An antibody Fv against a Tol-pal system-associated acyl-CoA thioesterase

The target was a Tol-pal system-associated acyl-CoA thioesterase from Alphaproteobacteria. The site on it spanned the end of a helix, the following loop and the neighbouring strands.

Target sequence: MTKIHQLPVRVYYEDTDAGGIVYHASYIRFAERGRTEMLRDAGFEHAQLFKEQGIAFAVVAMNINFRSPAKLDELLVVKTSISRLGGASMDMQQDIYRGGDLICEIKVTLVCIDNALKAVRLPQAVRDLFKSEV

Starting Fv: VH: QVQLVQSGAEVKKPGASVKVSCKAFGYTFTAREIHWVRQAPGQGLEWVGWIDTRSGNANYAQKFQGRVTMTRDTSISTAYMELSRLRSDDTAVYYCARNRPSTGDFPIWGQGTMVTVSS VL: DIQMTQSPSSVSASVGDRVTIACRASESIEYRLNWYQQRPGKAPQLLIYAASLLQSGVPSRFSGSGSGTDFTLTINSLQPEDFATYYCQQVGTESTTFGGGTKLEIK

Co-folded model of the target and the binder:
Amino acid sequence: MTKIHQLPVRVYYEDTDAGGIVYHASYIRFAERGRTEMLRDAGFEHAQLFKEQGIAFAVVAMNINFRSPAKLDELLVVKTSISRLGGASMDMQQDIYRGGDLICEIKVTLVCIDNALKAVRLPQAVRDLFKSEV
Amino acid sequence: QVQLVQSGAEVKKPGASVKVSCKAFGYTFTAREIHWVRQAPGQGLEWVGWIDTRSGNANYAQKFQGRVTMTRDTSISTAYMELSRLRSDDTAVYYCARNRPSTGDFPIWGQGTMVTVSS
Amino acid sequence: DIQMTQSPSSVSASVGDRVTIACRASESIEYRLNWYQQRPGKAPQLLIYAASLLQSGVPSRFSGSGSGTDFTLTINSLQPEDFATYYCQQVGTESTTFGGGTKLEIK
């Protein structure tokens, strides 16, 4: 059973176009916030990992399916799970819901990199935390 | 496995102080807040306060301001709550709990520490 | 401080029943409300966080709904292990408050 992290996200004016419809790029930003808060809930912050261990995560591939639009003031839930955990990389499924309705489906591949932008092995502590409860 | 283990039961007289410990296992102690919640016999849950385990800064419920001190020792992954000038209505089970930073809920609780204040 | 009012204070029900417990905040807390179950002699256990999100390992017969000031915990098809006390909790920026609790008793 894959653990699913859930992040509530309120749609604000900044996330929408003039018609109050969530702009396509906003879903990518919601997904990034979901991944960031999943890491934080697991005990790590991006800035601290970079400062202490010289590592960061880069998105190397993304597939997005827009199922239905979201609108200003709606409350969305970003659901994030790890679908594959490799040595330096991981695949994540990120589904964005409004209530019970799937509105955006995202598949993303991340790679752990160093300050020279070279792929490096995921730290064991990070790997272990992704396997534990939030 | 993630868990919080608290110190044992305490019996105190009115006017004394009590210090309860909460030791964390299975996660990075300084990455999460520790909250303290008490429950008098037959009563509901009452939030006492929380400590930022990284900085050591604490916030207390107004009812406990001036009587409670929360500290931690990061070298042994342990949080402490000290309650002074005890009275009989401080008799309660005292829980520590670990938060989920994104939503502020408490998915992990210690087993509780019974503190009895009697003459 | 934000005050949390739970109702009812107790409810009697039978196995298989649907039970609804209410929690009201003195001002809007948007979705920042959590639900806990406490069995006698045990620490509380998280059921629902952020108003409607089910905690890992919690049975799907539990659900939460509401936003703003009015929130509901629903238990569909009550089971023997569900006889416990239930607490709501609001999460603020500097403090948190629990509701007074609802005791669910076997009829």

Residues are numbered sequentially along each chain, not by an antibody convention. All structures and changes in binding described here were computed, not measured.

In the starting model, heavy-chain CDR-H3 lay against target helix residues E37, R40 and D41, while CDR-H1 met D41 and loop residue G43. The light chain covered target Q6, P8, L75 and V77 on the strands. This design was the first running best, and each trial was built on the running best of the moment.

Trial 1. Heavy-chain R54K/R100L was combined with light-chain L53G. R54 had hydrogen-bonded to target Q48, R100 had rested against D41, and L53 had covered Q6 and V77. The predicted verdict was severely detrimental. The variant could not be placed reliably on the target, so there were no new contacts to read. Losing hydrophobic cover on the strands or a positive charge near D41 could have mattered, but no single replacement could be blamed.

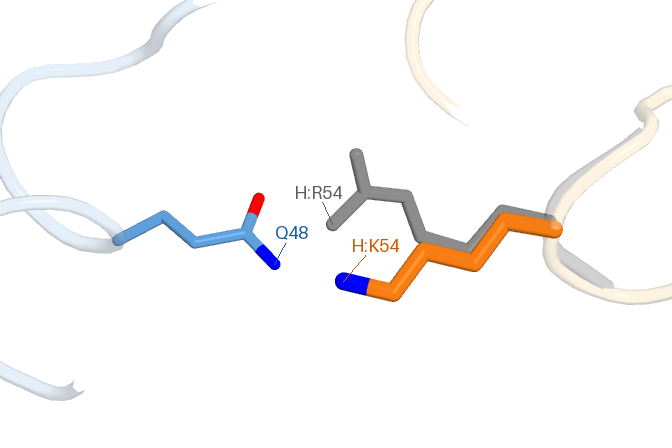
Heavy-chain R54K laid onto the earlier design's pose near target Q48, with the old side chain gray, the new one orange and the target blue. Throughout, dashed lines are the polar contacts of just the one model drawn; the text counts only contacts that most of the models share.

Trial 2. Heavy-chain T28P in CDR-H1 was paired with light-chain E30D in CDR-L1. Neither original residue had made steady contact with the target. Bearing these replacements, the Fv was predicted to bind more strongly, and it became the running best. P28 settled against target L129, and D30 formed a salt bridge with target R10. Proline offers a compact nonpolar ring, and the shorter aspartate may have held its charge in a better place than glutamate. Either or both could have supplied the gain.

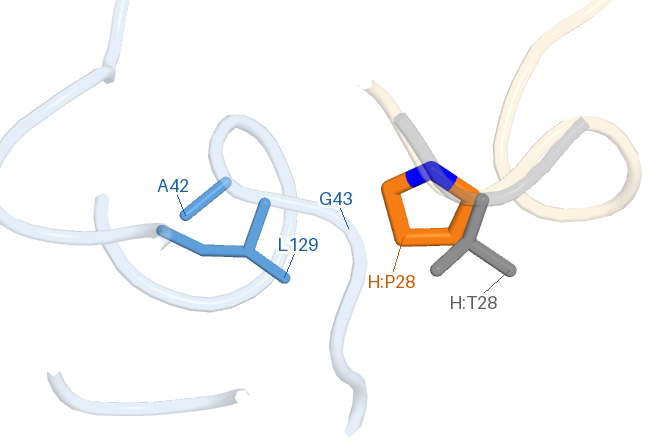
Heavy-chain T28P with target A42, G43 and L129.

Trial 3. Consider heavy-chain R54G, which removed the CDR-H2 side chain that had hydrogen-bonded to target Q48. It tended to leave predicted binding alone and was not kept. Glycine made no lasting contact, while heavy-chain P28 picked up target G43. The bond to Q48 was probably worth little, as often happens when a flexible polar side chain can bond to water instead.

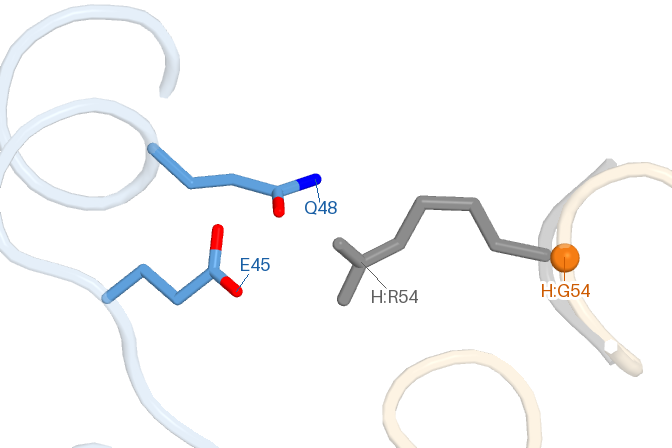
Heavy-chain R54G with target E45 and Q48.

Trial 4. Heavy-chain R32K/R100I came with light-chain Y31F. Both arginines had leaned on target D41, with R32 also hydrogen-bonding to its backbone, and Y31 had lain across target P8 and L75. In this variant, computed recognition was far poorer than in the running best. No trustworthy arrangement of the complex emerged. Disturbing both arginines beside D41 was a plausible cause, although their effects could not be separated from the loss of the tyrosine hydroxyl.

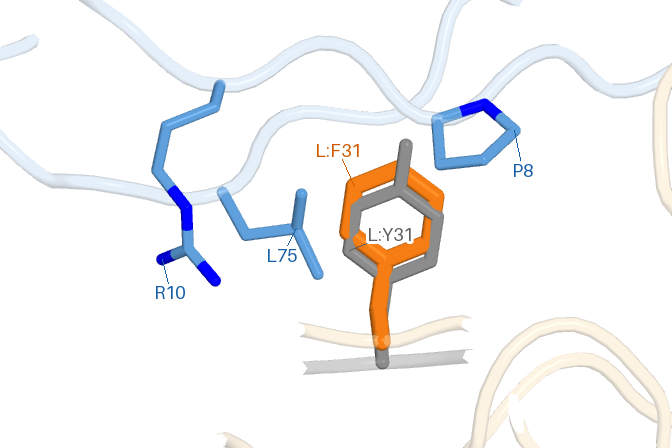
Light-chain Y31F with target P8, R10 and L75.

Trial 5. Light-chain Y31M put a flexible side chain in place of the ring that had covered target P8 and L75. The modelled verdict was detrimental. Methionine still reached P8 but no longer met L75, which suggested that a broad, flat ring spanned this nonpolar patch better than a narrow chain.

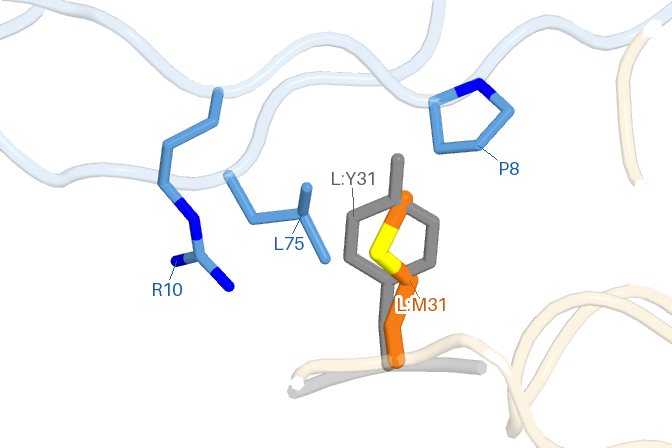
Light-chain Y31M with target P8, R10 and L75.

Trial 6. Light-chain Y49N changed a framework residue that had only grazed target Q6. With this replacement, the Fv was expected to bind less strongly. Asparagine found no steady partner, and across the interface heavy-chain P28 lost target L129. So faint an original contact hardly explained the result, though the tyrosine may have helped set how the whole Fv sat.

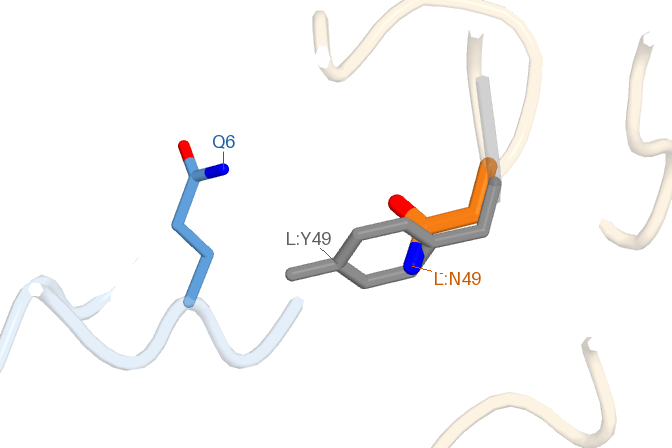
Light-chain Y49N with target Q6.

Trial 7. Consider heavy-chain R32F, at the CDR-H1 position where arginine had touched target D41 and hydrogen-bonded to its backbone. It greatly improved predicted binding and was carried into the running best. The phenyl ring lay along target D41, A42 and G43, and light-chain L54 gained a backbone hydrogen bond to target Q6. Small residues leave the main chain exposed where this helix ends, and a flat ring probably fitted that surface well enough to outweigh the lost bond. The light-chain contact hinted that the Fv had also settled more favorably as a whole.

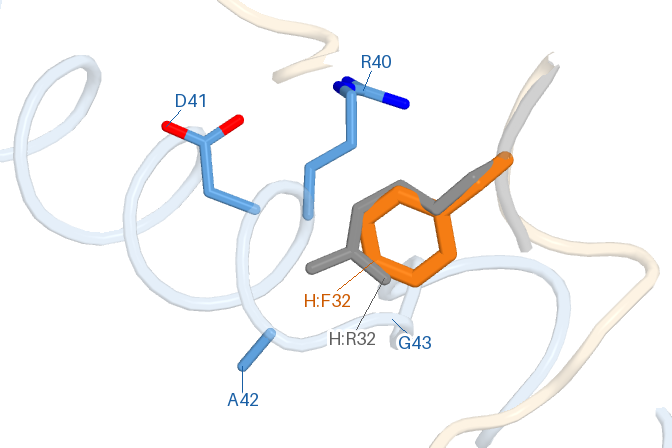
Heavy-chain R32F with target R40, D41, A42 and G43.

Trial 8. Light-chain D30Y/Y49I altered the polar contacts with the strands. D30 had paired with target R10, and Y49 by now hydrogen-bonded to target Q6. Predicted recognition in this variant was much poorer than in the running best. Neither new residue held on to the target, although light-chain A50 came against target P8. Losing the salt bridge and the hydrogen bond was the likely cost, in unknown proportions.

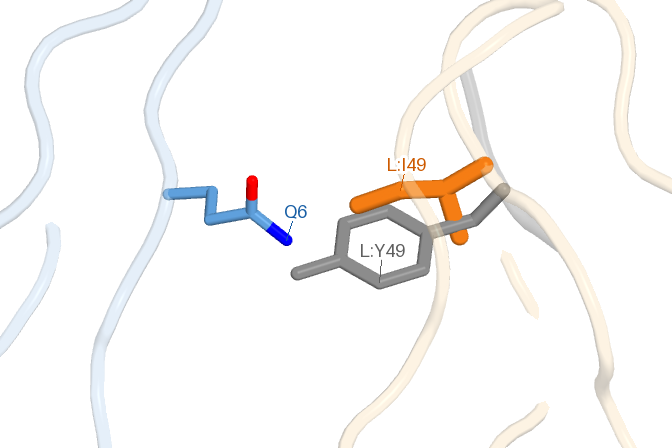
Light-chain Y49I with target Q6.

Trial 9. Heavy-chain P28Y/A31T was joined by light-chain Y49T. In the running best, P28 and A31 both sat against target G43, and Y49 bonded to target Q6. The computed verdict was strongly detrimental. Y28 reached target F44 and A125, T31 stayed on G43, and T49 lost touch with Q6. This fitted the other setbacks involving removal of Y49, but the added bulk in CDR-H1 could also have contributed.

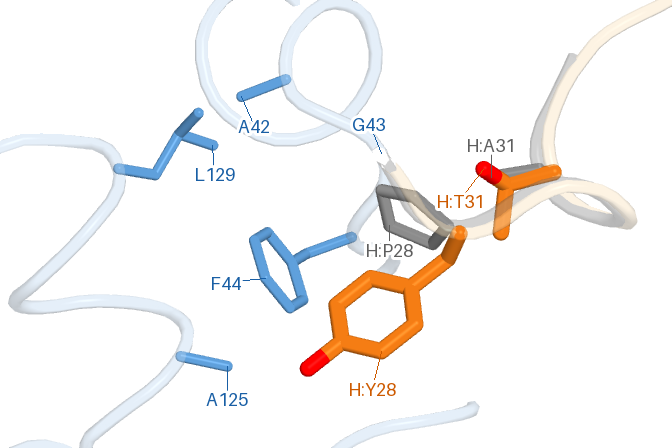
Heavy-chain P28Y/A31T with target A42, G43, F44, A125 and L129.

Trial 10. Heavy-chain S102N enlarged a CDR-H3 serine that had nestled against target E37 and bonded to D41 through both backbone and side chain. Bearing this replacement, the Fv was predicted to bind far less strongly. Asparagine touched target L7 and E37 but lost the hydrogen bonds to D41. Heavy-chain P101 also came off D41, and light-chain Y49 lost its bond to Q6. A new salt bridge from heavy-chain R100 to D41 and a contact between light-chain L53 and target P8 did not compensate. The geometry seemed to call for a small hydroxyl, with polarity alone being insufficient.

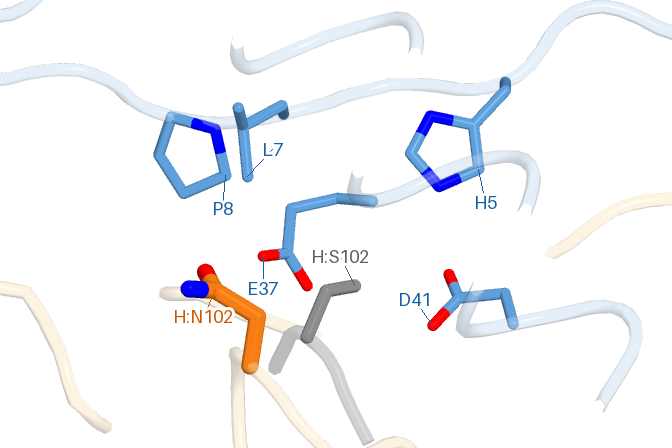
Heavy-chain S102N with target H5, L7, P8, E37 and D41.

Trial 11. Consider heavy-chain S102Y together with light-chain Y31F/L54G. S102 had engaged target E37 and D41, Y31 had covered P8 and L75, and L54 had made a backbone bond to Q6. The combination sharply worsened modelled binding. F31 and G54 preserved their predecessors' contacts, whereas Y102 spread over target L7, P8 and E37 without bonding to D41. The shifts elsewhere seen with S102N recurred, and heavy-chain F32 also lost target A42. That resemblance made position 102 the main suspect without clearing the light-chain replacements.

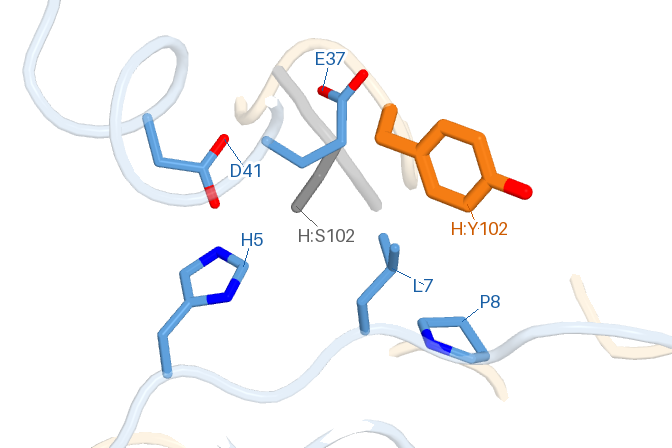
Heavy-chain S102Y with target H5, L7, P8, E37 and D41.

Trial 12. Heavy-chain F32W enlarged the ring that had lain along target D41, A42 and G43. In this variant, recognition was predicted to be far poorer than in the running best. Tryptophan kept A42 and G43 but lost D41, and the backbone bond from light-chain L54 to target Q6 disappeared. The indole was probably too large to allow the seating that phenylalanine had permitted.

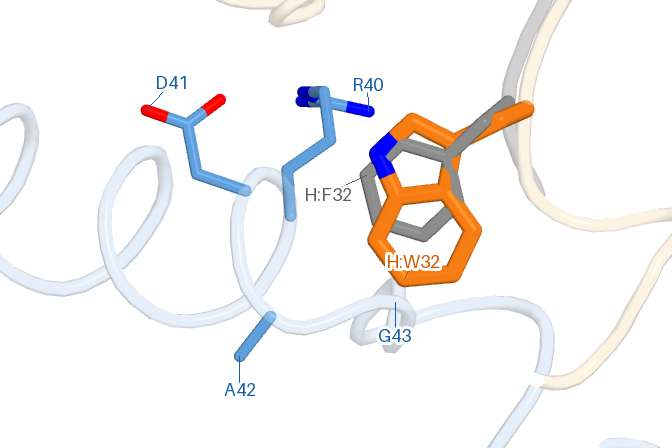
Heavy-chain F32W with target R40, D41, A42 and G43.

Trial 13. Heavy-chain E33K/A58T was combined with light-chain G92Y, all at CDR positions without steady target contact. The predicted verdict was beneficial, and the variant became the running best. None of the new side chains engaged the target steadily either, although light-chain L53 gained target P8. The contacts thus explained little. Reversing the charge at position 33 might have suited the acidic target E37 and D41, or the loops might have been better supported, but no replacement was tested alone.

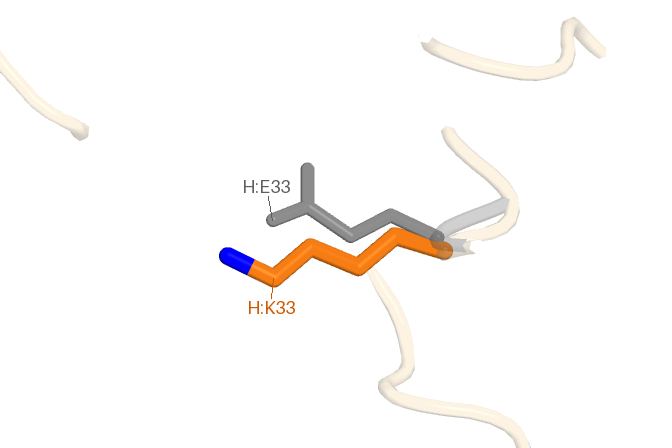
Heavy-chain E33K, with no target residue close enough to be drawn.

Trial 14. Heavy-chain A31G removed the methyl group from a residue that had rested on target G43. Carrying this replacement, the Fv was expected to bind with about the same strength, and alanine was retained. Glycine only brushed G43, while heavy-chain P28 gained target F44. Either the methyl contributed little or the neighbouring contact made up for it.

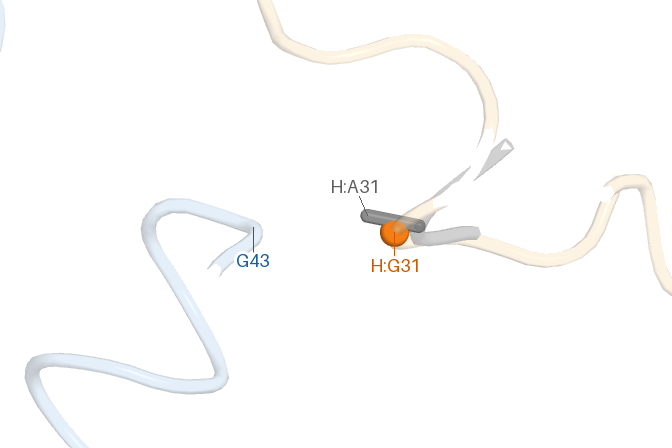
Heavy-chain A31G with target G43.

Trial 15. Consider heavy-chain R54S, made when the arginine did no more than skim target E45. It left computed binding essentially unchanged and was not adopted. Serine had no persistent contact with the target. Together with R54G, this suggested that the position lay outside the part of the interface that mattered.

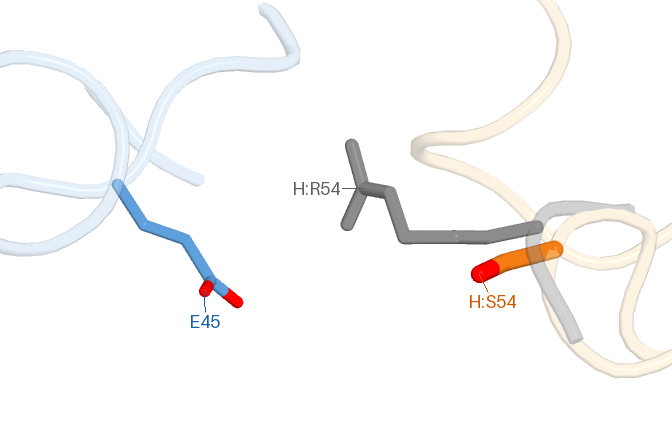
Heavy-chain R54S with target E45.

The best design overall came from trial 13 and carried heavy-chain T28P/R32F/E33K/A58T and light-chain E30D/G92Y. It was predicted to bind far better than the start, and its interface was modelled with confidence.

Final Fv: VH: QVQLVQSGAEVKKPGASVKVSCKAFGYPFTAFKIHWVRQAPGQGLEWVGWIDTRSGNTNYAQKFQGRVTMTRDTSISTAYMELSRLRSDDTAVYYCARNRPSTGDFPIWGQGTMVTVSS VL: DIQMTQSPSSVSASVGDRVTIACRASESIDYRLNWYQQRPGKAPQLLIYAASLLQSGVPSRFSGSGSGTDFTLTINSLQPEDFATYYCQQVYTESTTFGGGTKLEIK

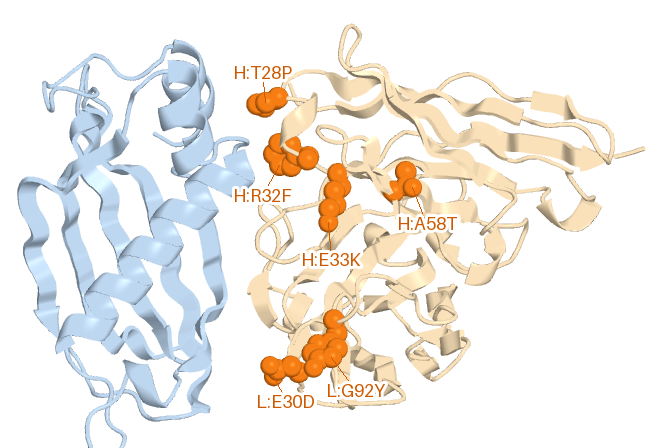
The whole final complex, with the target pale blue, the Fv pale orange and the side chains that differ from the start as orange spheres.

The predictions favored a binder that fitted closely around target D41 and the end of its helix. That meant a small hydrogen-bonding serine at heavy-chain 102, with R100 and P101 alongside, and phenylalanine at heavy-chain 32 lying across target D41, A42 and G43. On the strands, they favored a tyrosine ring at light-chain 31 over target P8 and L75, and the framework tyrosine at light-chain 49 reaching target Q6. An aspartate at light-chain 30 facing target R10, a hydrophobic leucine at light-chain 53 and a compact proline at heavy-chain 28 also belonged to the preferred interface. The evidence for those, as for heavy-chain R100 and the noncontacting replacements of trial 13, came only from combinations.

Heavy-chain 31 and 54 tolerated smaller residues with little predicted effect. The changes to avoid were a larger side chain at heavy-chain 102, arginine or tryptophan at heavy-chain 32, and loss of the aromatic ring at light-chain 31 or 49.